# A nanobody against an AMP-binding enzyme domain from Xenorhabdus bovienii

The starting design was a 125-residue nanobody (VHH) that could not be placed with confidence on its target, an AMP-binding enzyme C-terminal domain-containing protein from Xenorhabdus bovienii. Every structure described here, and every gain or loss of affinity, was computed rather than measured.

Target sequence: MYHHYEFLFSLELENILSNYPGILAAAVVAKPDLHWGEVPHAFIELEENSSVTEIELDNYMLSIIARYKRPKGYTFLILPRNTNGKIIKEQLRNIIMNSK

Starting nanobody: QVQLQESGGGLVQAGGSLRLSCAASGRISSLFTMGWFRQAPGKEREFVAAILLLNGATKYVDSVKGRFTISRDNSKNTVYLEMNSLKPEDTAVYYCGATELSRFRGYKASSWSYWGQGTQVTVSS

Predicted structure:
């Protein structure tokens, strides 16, 4: 069962992340967490010549948003898209569930 | 670990086509990104194309968009690079690379984990 907070925070986080130089696109989904129930997890696609790091992104996010809203983890990948170019978040949630 | 074997390189006239293959063996899984880099003499190994094995998502360097197509055959743990409308500037050694999801950090060769031996592509004018 997904937390309502995924819908409230994901667009804000995605917009902030996508504005960082070197990021092509970002998608944020809920990840199960033993302590908090669910935490935000960010999936990042980099531009071809980018070398943005997780530490770099975390520092950027700490400077802009409240600590409790920031993603607890980052995964860099080629984002899955449908034929209309929209990111397929279901596949991203499957990556989280299979990474155990 | 993971072993990569390229094939399909050769000599071709400008405007021609070539198909490279990269067979992966060992501890490969759908959570790998595989791709192609190329290295011309005196230059660094540069990104060409990549594919995430899990879902087939692809990325290309701008100079090959519309001319090159990367694809996968999961049943054979093999990725392909179909190269069309080849130009002399495409001449290089083409290397297959792979890196697992947890270590993927973009398209710089230095951040990728596994490499093949390379296959020469020469495009004559």

Residues are numbered sequentially along each chain, not by an antibody scheme. All substitutions were in the nanobody, and each variant was built on and compared with the current lead, the best design up to that point.

## CDR3 and CDR1

The substitution K108R, in CDR3, increased predicted affinity. With Lys108 there had been no dependable binding pose, whereas Arg108 formed a hydrogen bond to the backbone of Asn49 in a target loop. Arginine keeps the positive charge but offers more hydrogen-bond donors, which may have helped it anchor CDR3. This variant became the current lead.

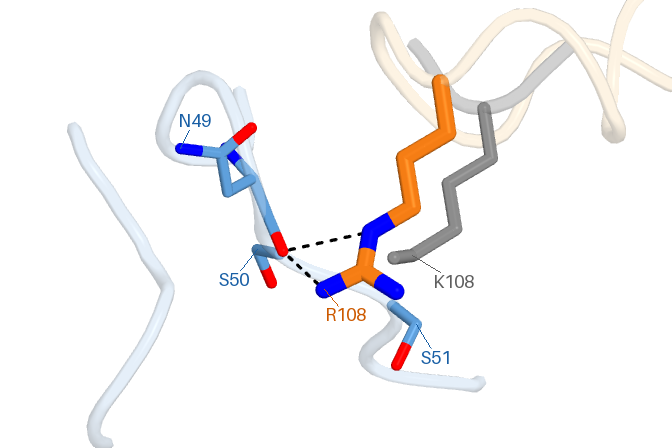
K108R beside target Asn49, Ser50 and Ser51, with the old side chain in gray, the new one in orange and target residues in blue. These views use one predicted model apiece and draw its polar contacts as dashes; the text follows the consensus of the predictions, so the two can differ.

F104Y was predicted to impair binding severely. Phe104 of CDR3 had rested against the target's Phe76 and Leu77, but the tyrosine variant had no reliable placement. The added hydroxyl may have been hard to accommodate in this background, although the contacts did not explain so large an effect.

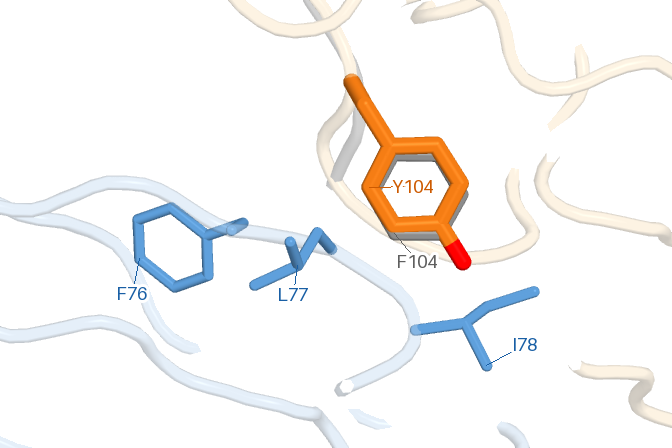
F104Y with target Phe76, Leu77 and Ile78.

With T33V, in CDR1, predicted affinity fell sharply. Thr33 had only grazed target Ile78, yet exchanging its hydroxyl for a methyl group left the pose uncertain. Threonine may have mattered more to the nanobody's own loop structure than to direct contact.

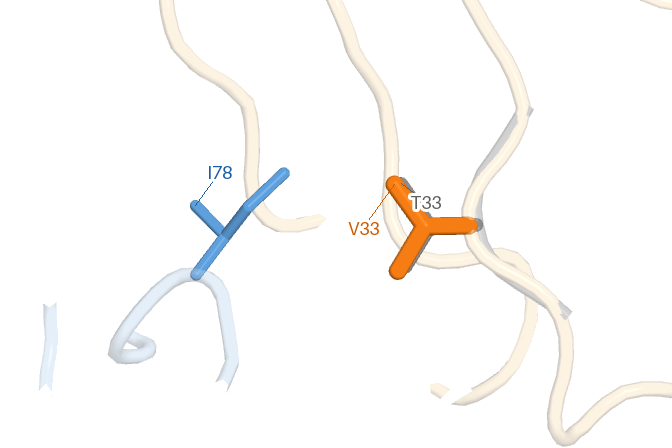
T33V near target Ile78, with the variant overlaid on the earlier design's pose.

The S102Y variant was predicted to bind far more weakly. Ser102 of CDR3 had made no consistent contact with the target, and with tyrosine there the complex was poorly defined. A large ring may have crowded the loop or altered its shape.

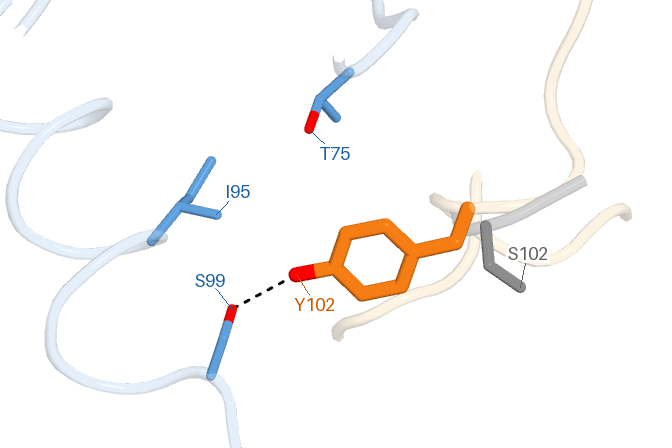
S102Y with target Thr75, Ile95 and Ser99.

Combining F104I with Y107D was predicted to be highly damaging. Besides the packing of Phe104, the lead had a hydrogen bond from Tyr107 to target Glu45, with the Tyr107 ring lying against Glu48 and Ile78. The variant had no clear pose. Aspartate near two glutamates could have been repelled, but this pair could not separate the two effects.

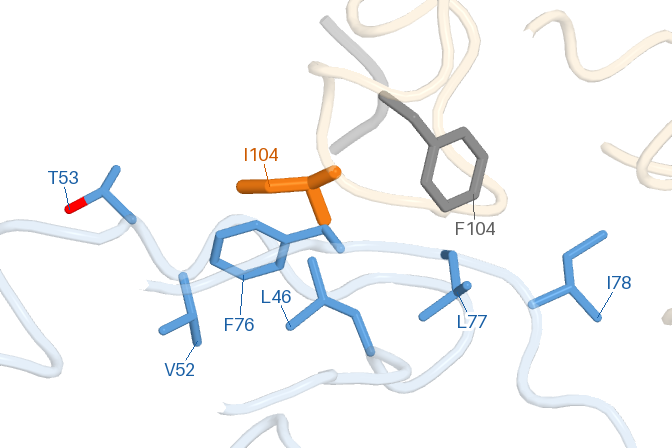
F104I from the double variant, overlaid on the earlier pose, with target residues including Phe76, Leu77 and Ile78.

F104I alone also caused a large decrease in predicted affinity, so the aspartate was not needed to unsettle the complex. Isoleucine is hydrophobic, but its branched side chain probably could not reproduce the broad face that Phe104 presented to target Phe76 and Leu77.

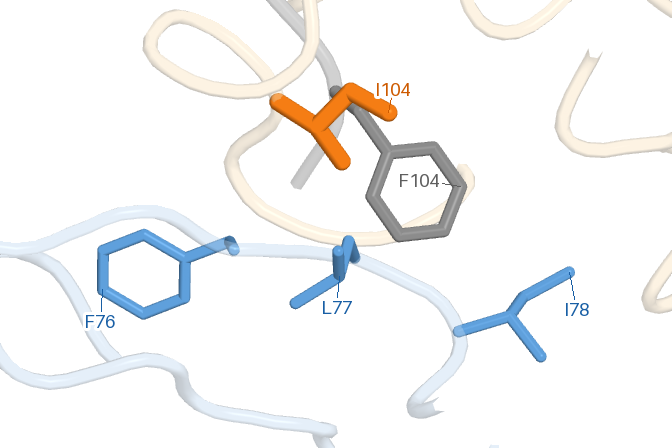
F104I with target Phe76, Leu77 and Ile78.

## CDR2 and CDR3 around the target's central strand and loops

A50W, in CDR2, was predicted to weaken binding greatly. Ala50 had been in marginal contact with target Ile78, and the tryptophan variant could not be positioned reliably. There was probably too little room for so large a side chain.

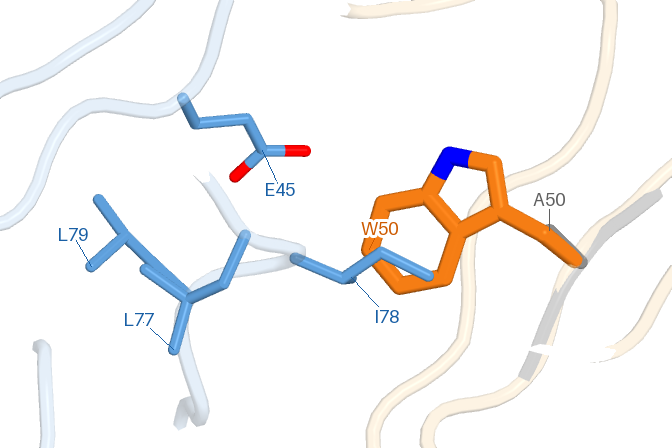
A50W overlaid on the earlier pose, with target Glu45, Leu77, Ile78 and Leu79.

Together, F104L and R108S lowered predicted affinity steeply. The pair removed both the ring that met target Phe76 and Leu77 and the arginine that bonded to the Asn49 backbone, and no convincing pose remained. Either change could have been responsible.

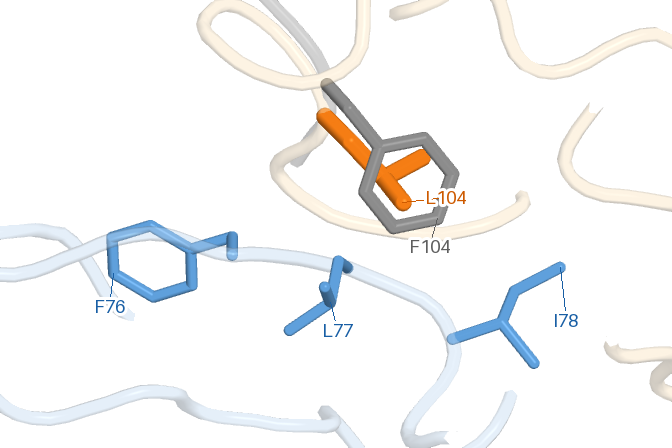
F104L from the double variant, overlaid on the earlier pose, with target Phe76, Leu77 and Ile78.

F104L by itself was predicted to be very damaging as well, leaving the serine's contribution unknown. Like isoleucine, leucine gave no settled complex in place of the packing on target Phe76 and Leu77. The position appeared to need an aromatic ring, beyond simple hydrophobicity.

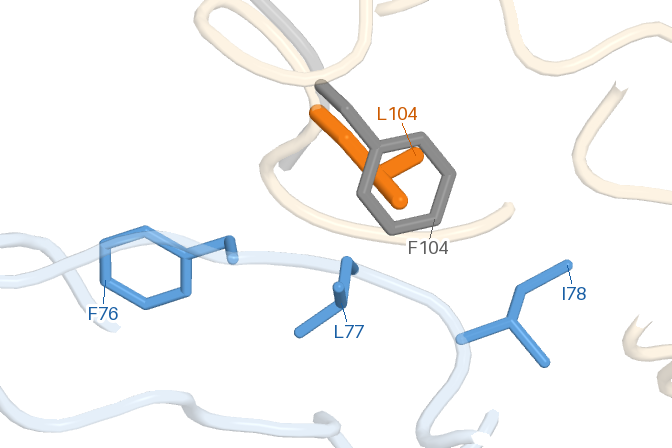
F104L overlaid on the earlier pose, with target Phe76, Leu77 and Ile78.

The R108Y variant was predicted to bind more weakly. Arg108 had bonded to the backbone of target Asn49, while Tyr108 left the placement in doubt. Since lysine had also fared less well than arginine, the loop seemed to favor the reach and multiple donors of the guanidinium group.

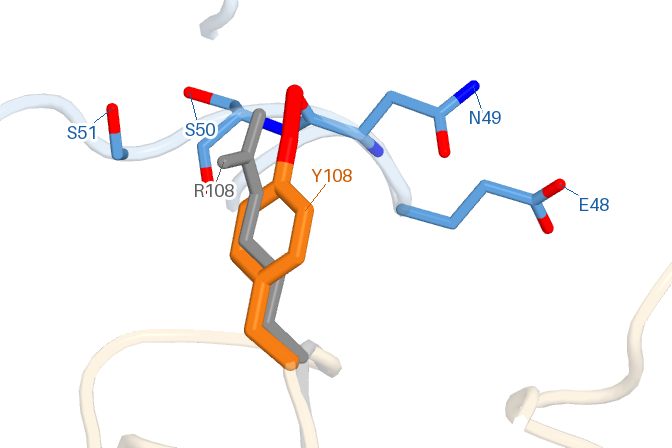
R108Y with target Glu48, Asn49, Ser50 and Ser51.

Predicted affinity dropped heavily when K59H was paired with L101Y. Lys59 of CDR2 had lain against target Ile78, and Leu101 of CDR3 against Thr75. With rings replacing both flexible side chains, the complex was no longer well defined. Poor fit at either site was plausible, but neither substitution was tested alone.

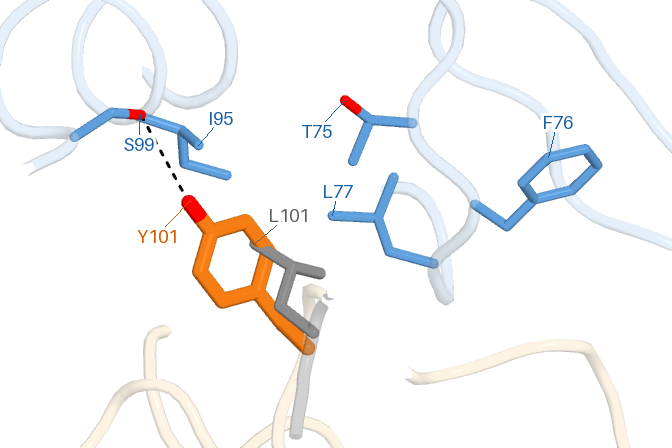
L101Y from the double variant, with target residues including Thr75, Phe76 and Leu77.

A57L was predicted to impair binding strongly. The methyl group of Ala57, in CDR2, had fitted against target Ile78 and Pro80, whereas the leucine variant lacked a trustworthy pose. The surfaces probably approached too closely here to admit more bulk.

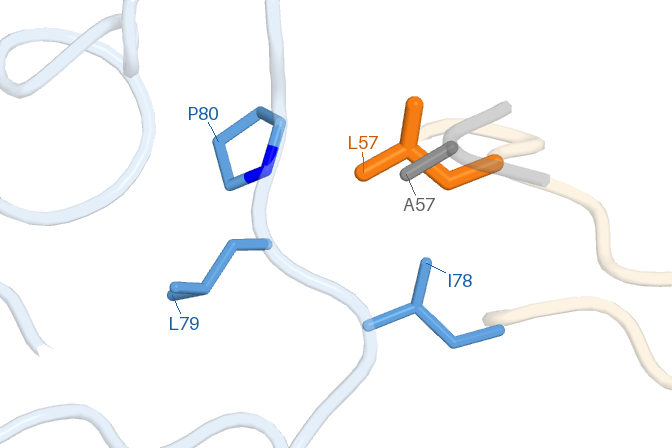
A57L with target Ile78, Leu79 and Pro80.

## The target's helix and acidic patch

N55R, in CDR2, brought a large decrease in predicted affinity. Asn55 had formed a hydrogen bond with Gln91 in a target helix, and with arginine the pose became unreliable. A long, charged side chain may have been ill suited to a site bordered by the target's nonpolar Pro80 and Ile95.

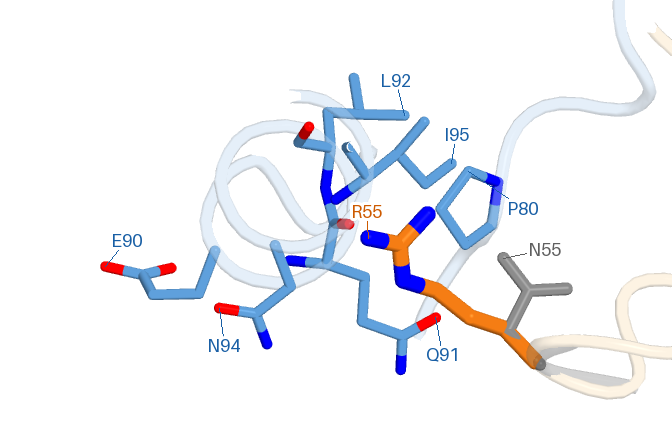
N55R overlaid on the earlier pose, with target residues including Pro80, Gln91 and Ile95.

The combination of T33S and Y107L was predicted to bind much more weakly. It altered the light touch of Thr33 on target Ile78 and removed the tyrosine that engaged Glu45, Glu48 and Ile78. No firm pose emerged. The earlier sensitivity of position 33 made serine a suspect, but the loss could not be assigned to either change.

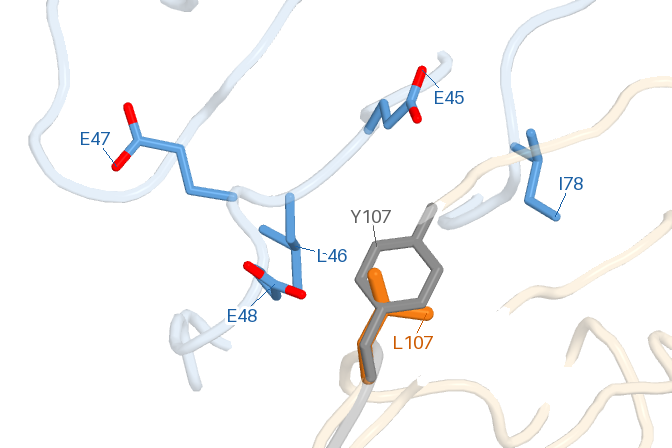
Y107L from the double variant, overlaid on the earlier pose, with target residues including Glu45, Glu48 and Ile78.

N55F together with F104Y was predicted to improve binding. Phe55 gave up the asparagine's hydrogen bond to target Gln91 and instead packed against Pro80, Gln91 and Ile95. Tyr104 kept the contacts with Phe76 and Leu77, and nanobody Arg108 gained contact with Ser51.

Because F104Y alone had been very damaging in the same background, the difference between those two variants pointed to Phe55. Covering a largely nonpolar patch probably secured the pose well enough to accommodate Tyr104, though whether that tyrosine added anything remained unknown. Both substitutions entered the current lead.

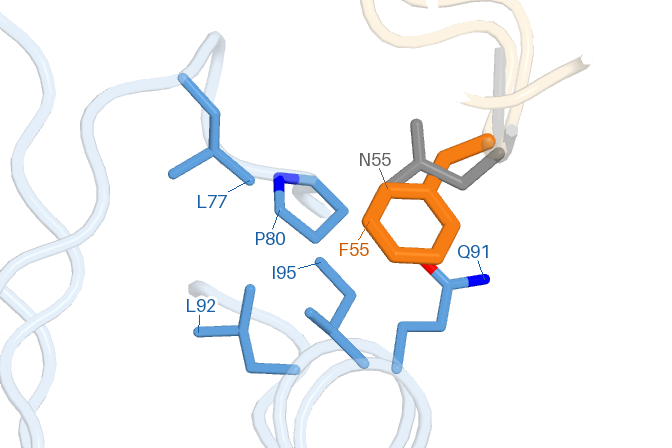
N55F from the double variant, with target residues including Pro80, Gln91 and Ile95.

Introducing K59D and Y104E was predicted to be severely damaging. Lys59 had been just within reach of target Leu24, Glu45 and Ile78, while Tyr104 had covered Phe76 and Leu77. The variant could not be placed with any certainty. One carboxylate would have faced Glu45 and the other a hydrophobic surface, so either or both could have been unfavorable.

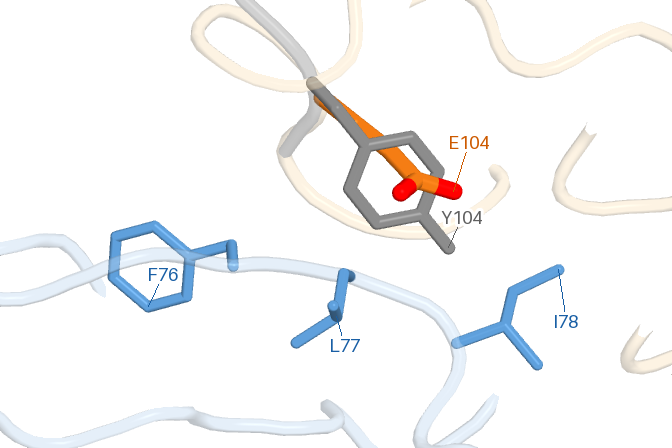
Y104E from the double variant, overlaid on the earlier pose, with target Phe76, Leu77 and Ile78.

With Y107V, predicted affinity increased. Tyr107 had hydrogen-bonded to target Glu45 and touched Glu47, Glu48 and Ile78, while Val107 retained only the contact with Glu48. Elsewhere, however, nanobody Lys59 gained a salt bridge with Glu45, and Arg108 a hydrogen bond to the backbone of Ser50.

Removing the ring may have freed Glu45 for a charged partner and let CDR3 settle against the loop. The earlier aspartate and leucine variants did not test this idea, since each carried a second substitution in a different background. Val107 was carried forward.

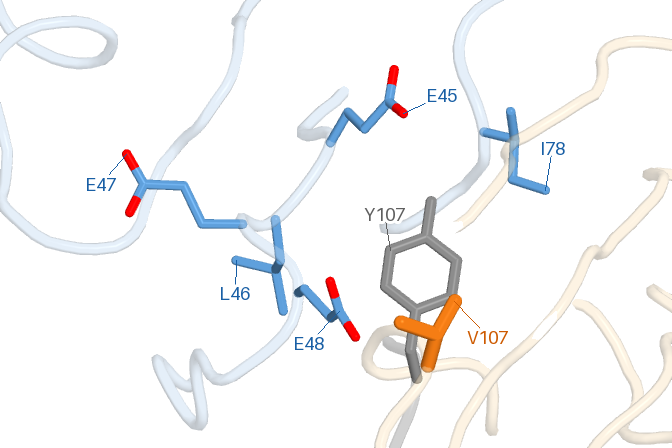
Y107V with target residues including Glu45, Glu47, Glu48 and Ile78.

The pair L54I and F55Y, both in CDR2, was predicted to be advantageous. Leu54 had touched target Ile95, but Ile54 made no lasting contact, and nanobody Leu52 lost its contact with Leu77. Tyr55 preserved the packing on Pro80, Gln91 and Ile95 and added a hydrogen bond to the Gln91 backbone. That bond offered a plausible explanation for the gain, although neither substitution was isolated. Both were retained.

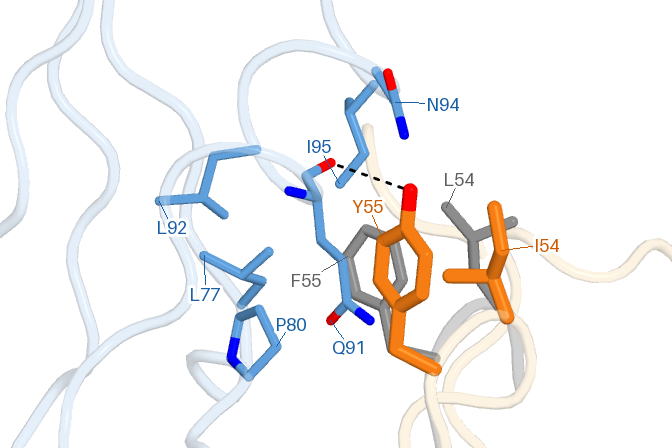
F55Y and L54I with target residues including Pro80, Gln91 and Ile95.

## The assembled interface

This last variant was the best overall. It carried L54I, N55Y, F104Y, Y107V and K108R, had a confidently modelled interface, and was predicted to bind far more tightly than the starting design.

Final nanobody: QVQLQESGGGLVQAGGSLRLSCAASGRISSLFTMGWFRQAPGKEREFVAAILLIYGATKYVDSVKGRFTISRDNSKNTVYLEMNSLKPEDTAVYYCGATELSRYRGVRASSWSYWGQGTQVTVSS

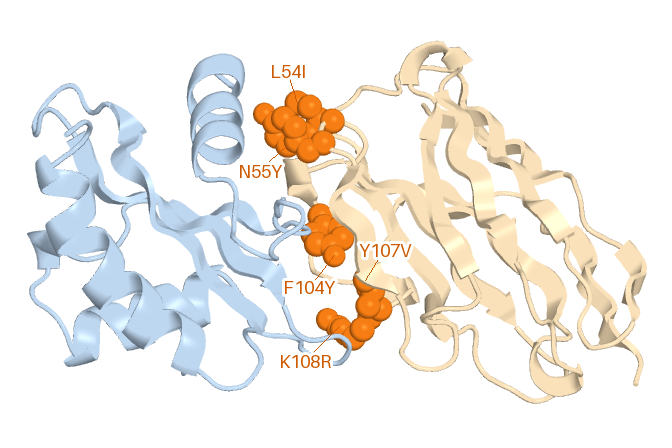
The whole final complex, with the target in pale blue, the nanobody in pale orange and side chains that differ from the start as orange spheres.

## What the target favors in a binder

The predictions favored aromatic side chains at two largely nonpolar sites. At nanobody position 55, a ring covered target Pro80, Gln91 and Ile95, with tyrosine also bonding to the backbone. At position 104, a ring met target Phe76 and Leu77: phenylalanine served, as did tyrosine when position 55 was also aromatic. Nanobody Leu101 and Arg105 flanked this site, contacting Thr75 and Phe76 respectively.

On the polar side, the predictions favored positively charged hydrogen-bond donors. Nanobody Lys59 paired with target Glu45, bonded to the Leu46 backbone and lay along Ile78, while Arg108 engaged the Ser50 backbone and Ser51. A compact valine at 107, against target Glu48, was preferred to tyrosine despite making fewer contacts itself.

The changes to avoid, by these predictions, were large side chains at Ala50, Ala57 and Ser102, valine at Thr33, arginine at 55, leucine or isoleucine at 104, and lysine or tyrosine at 108. Acidic residues at 59, 104 and 107 appeared only in unfavorable pairs, so the case against each remained an inference.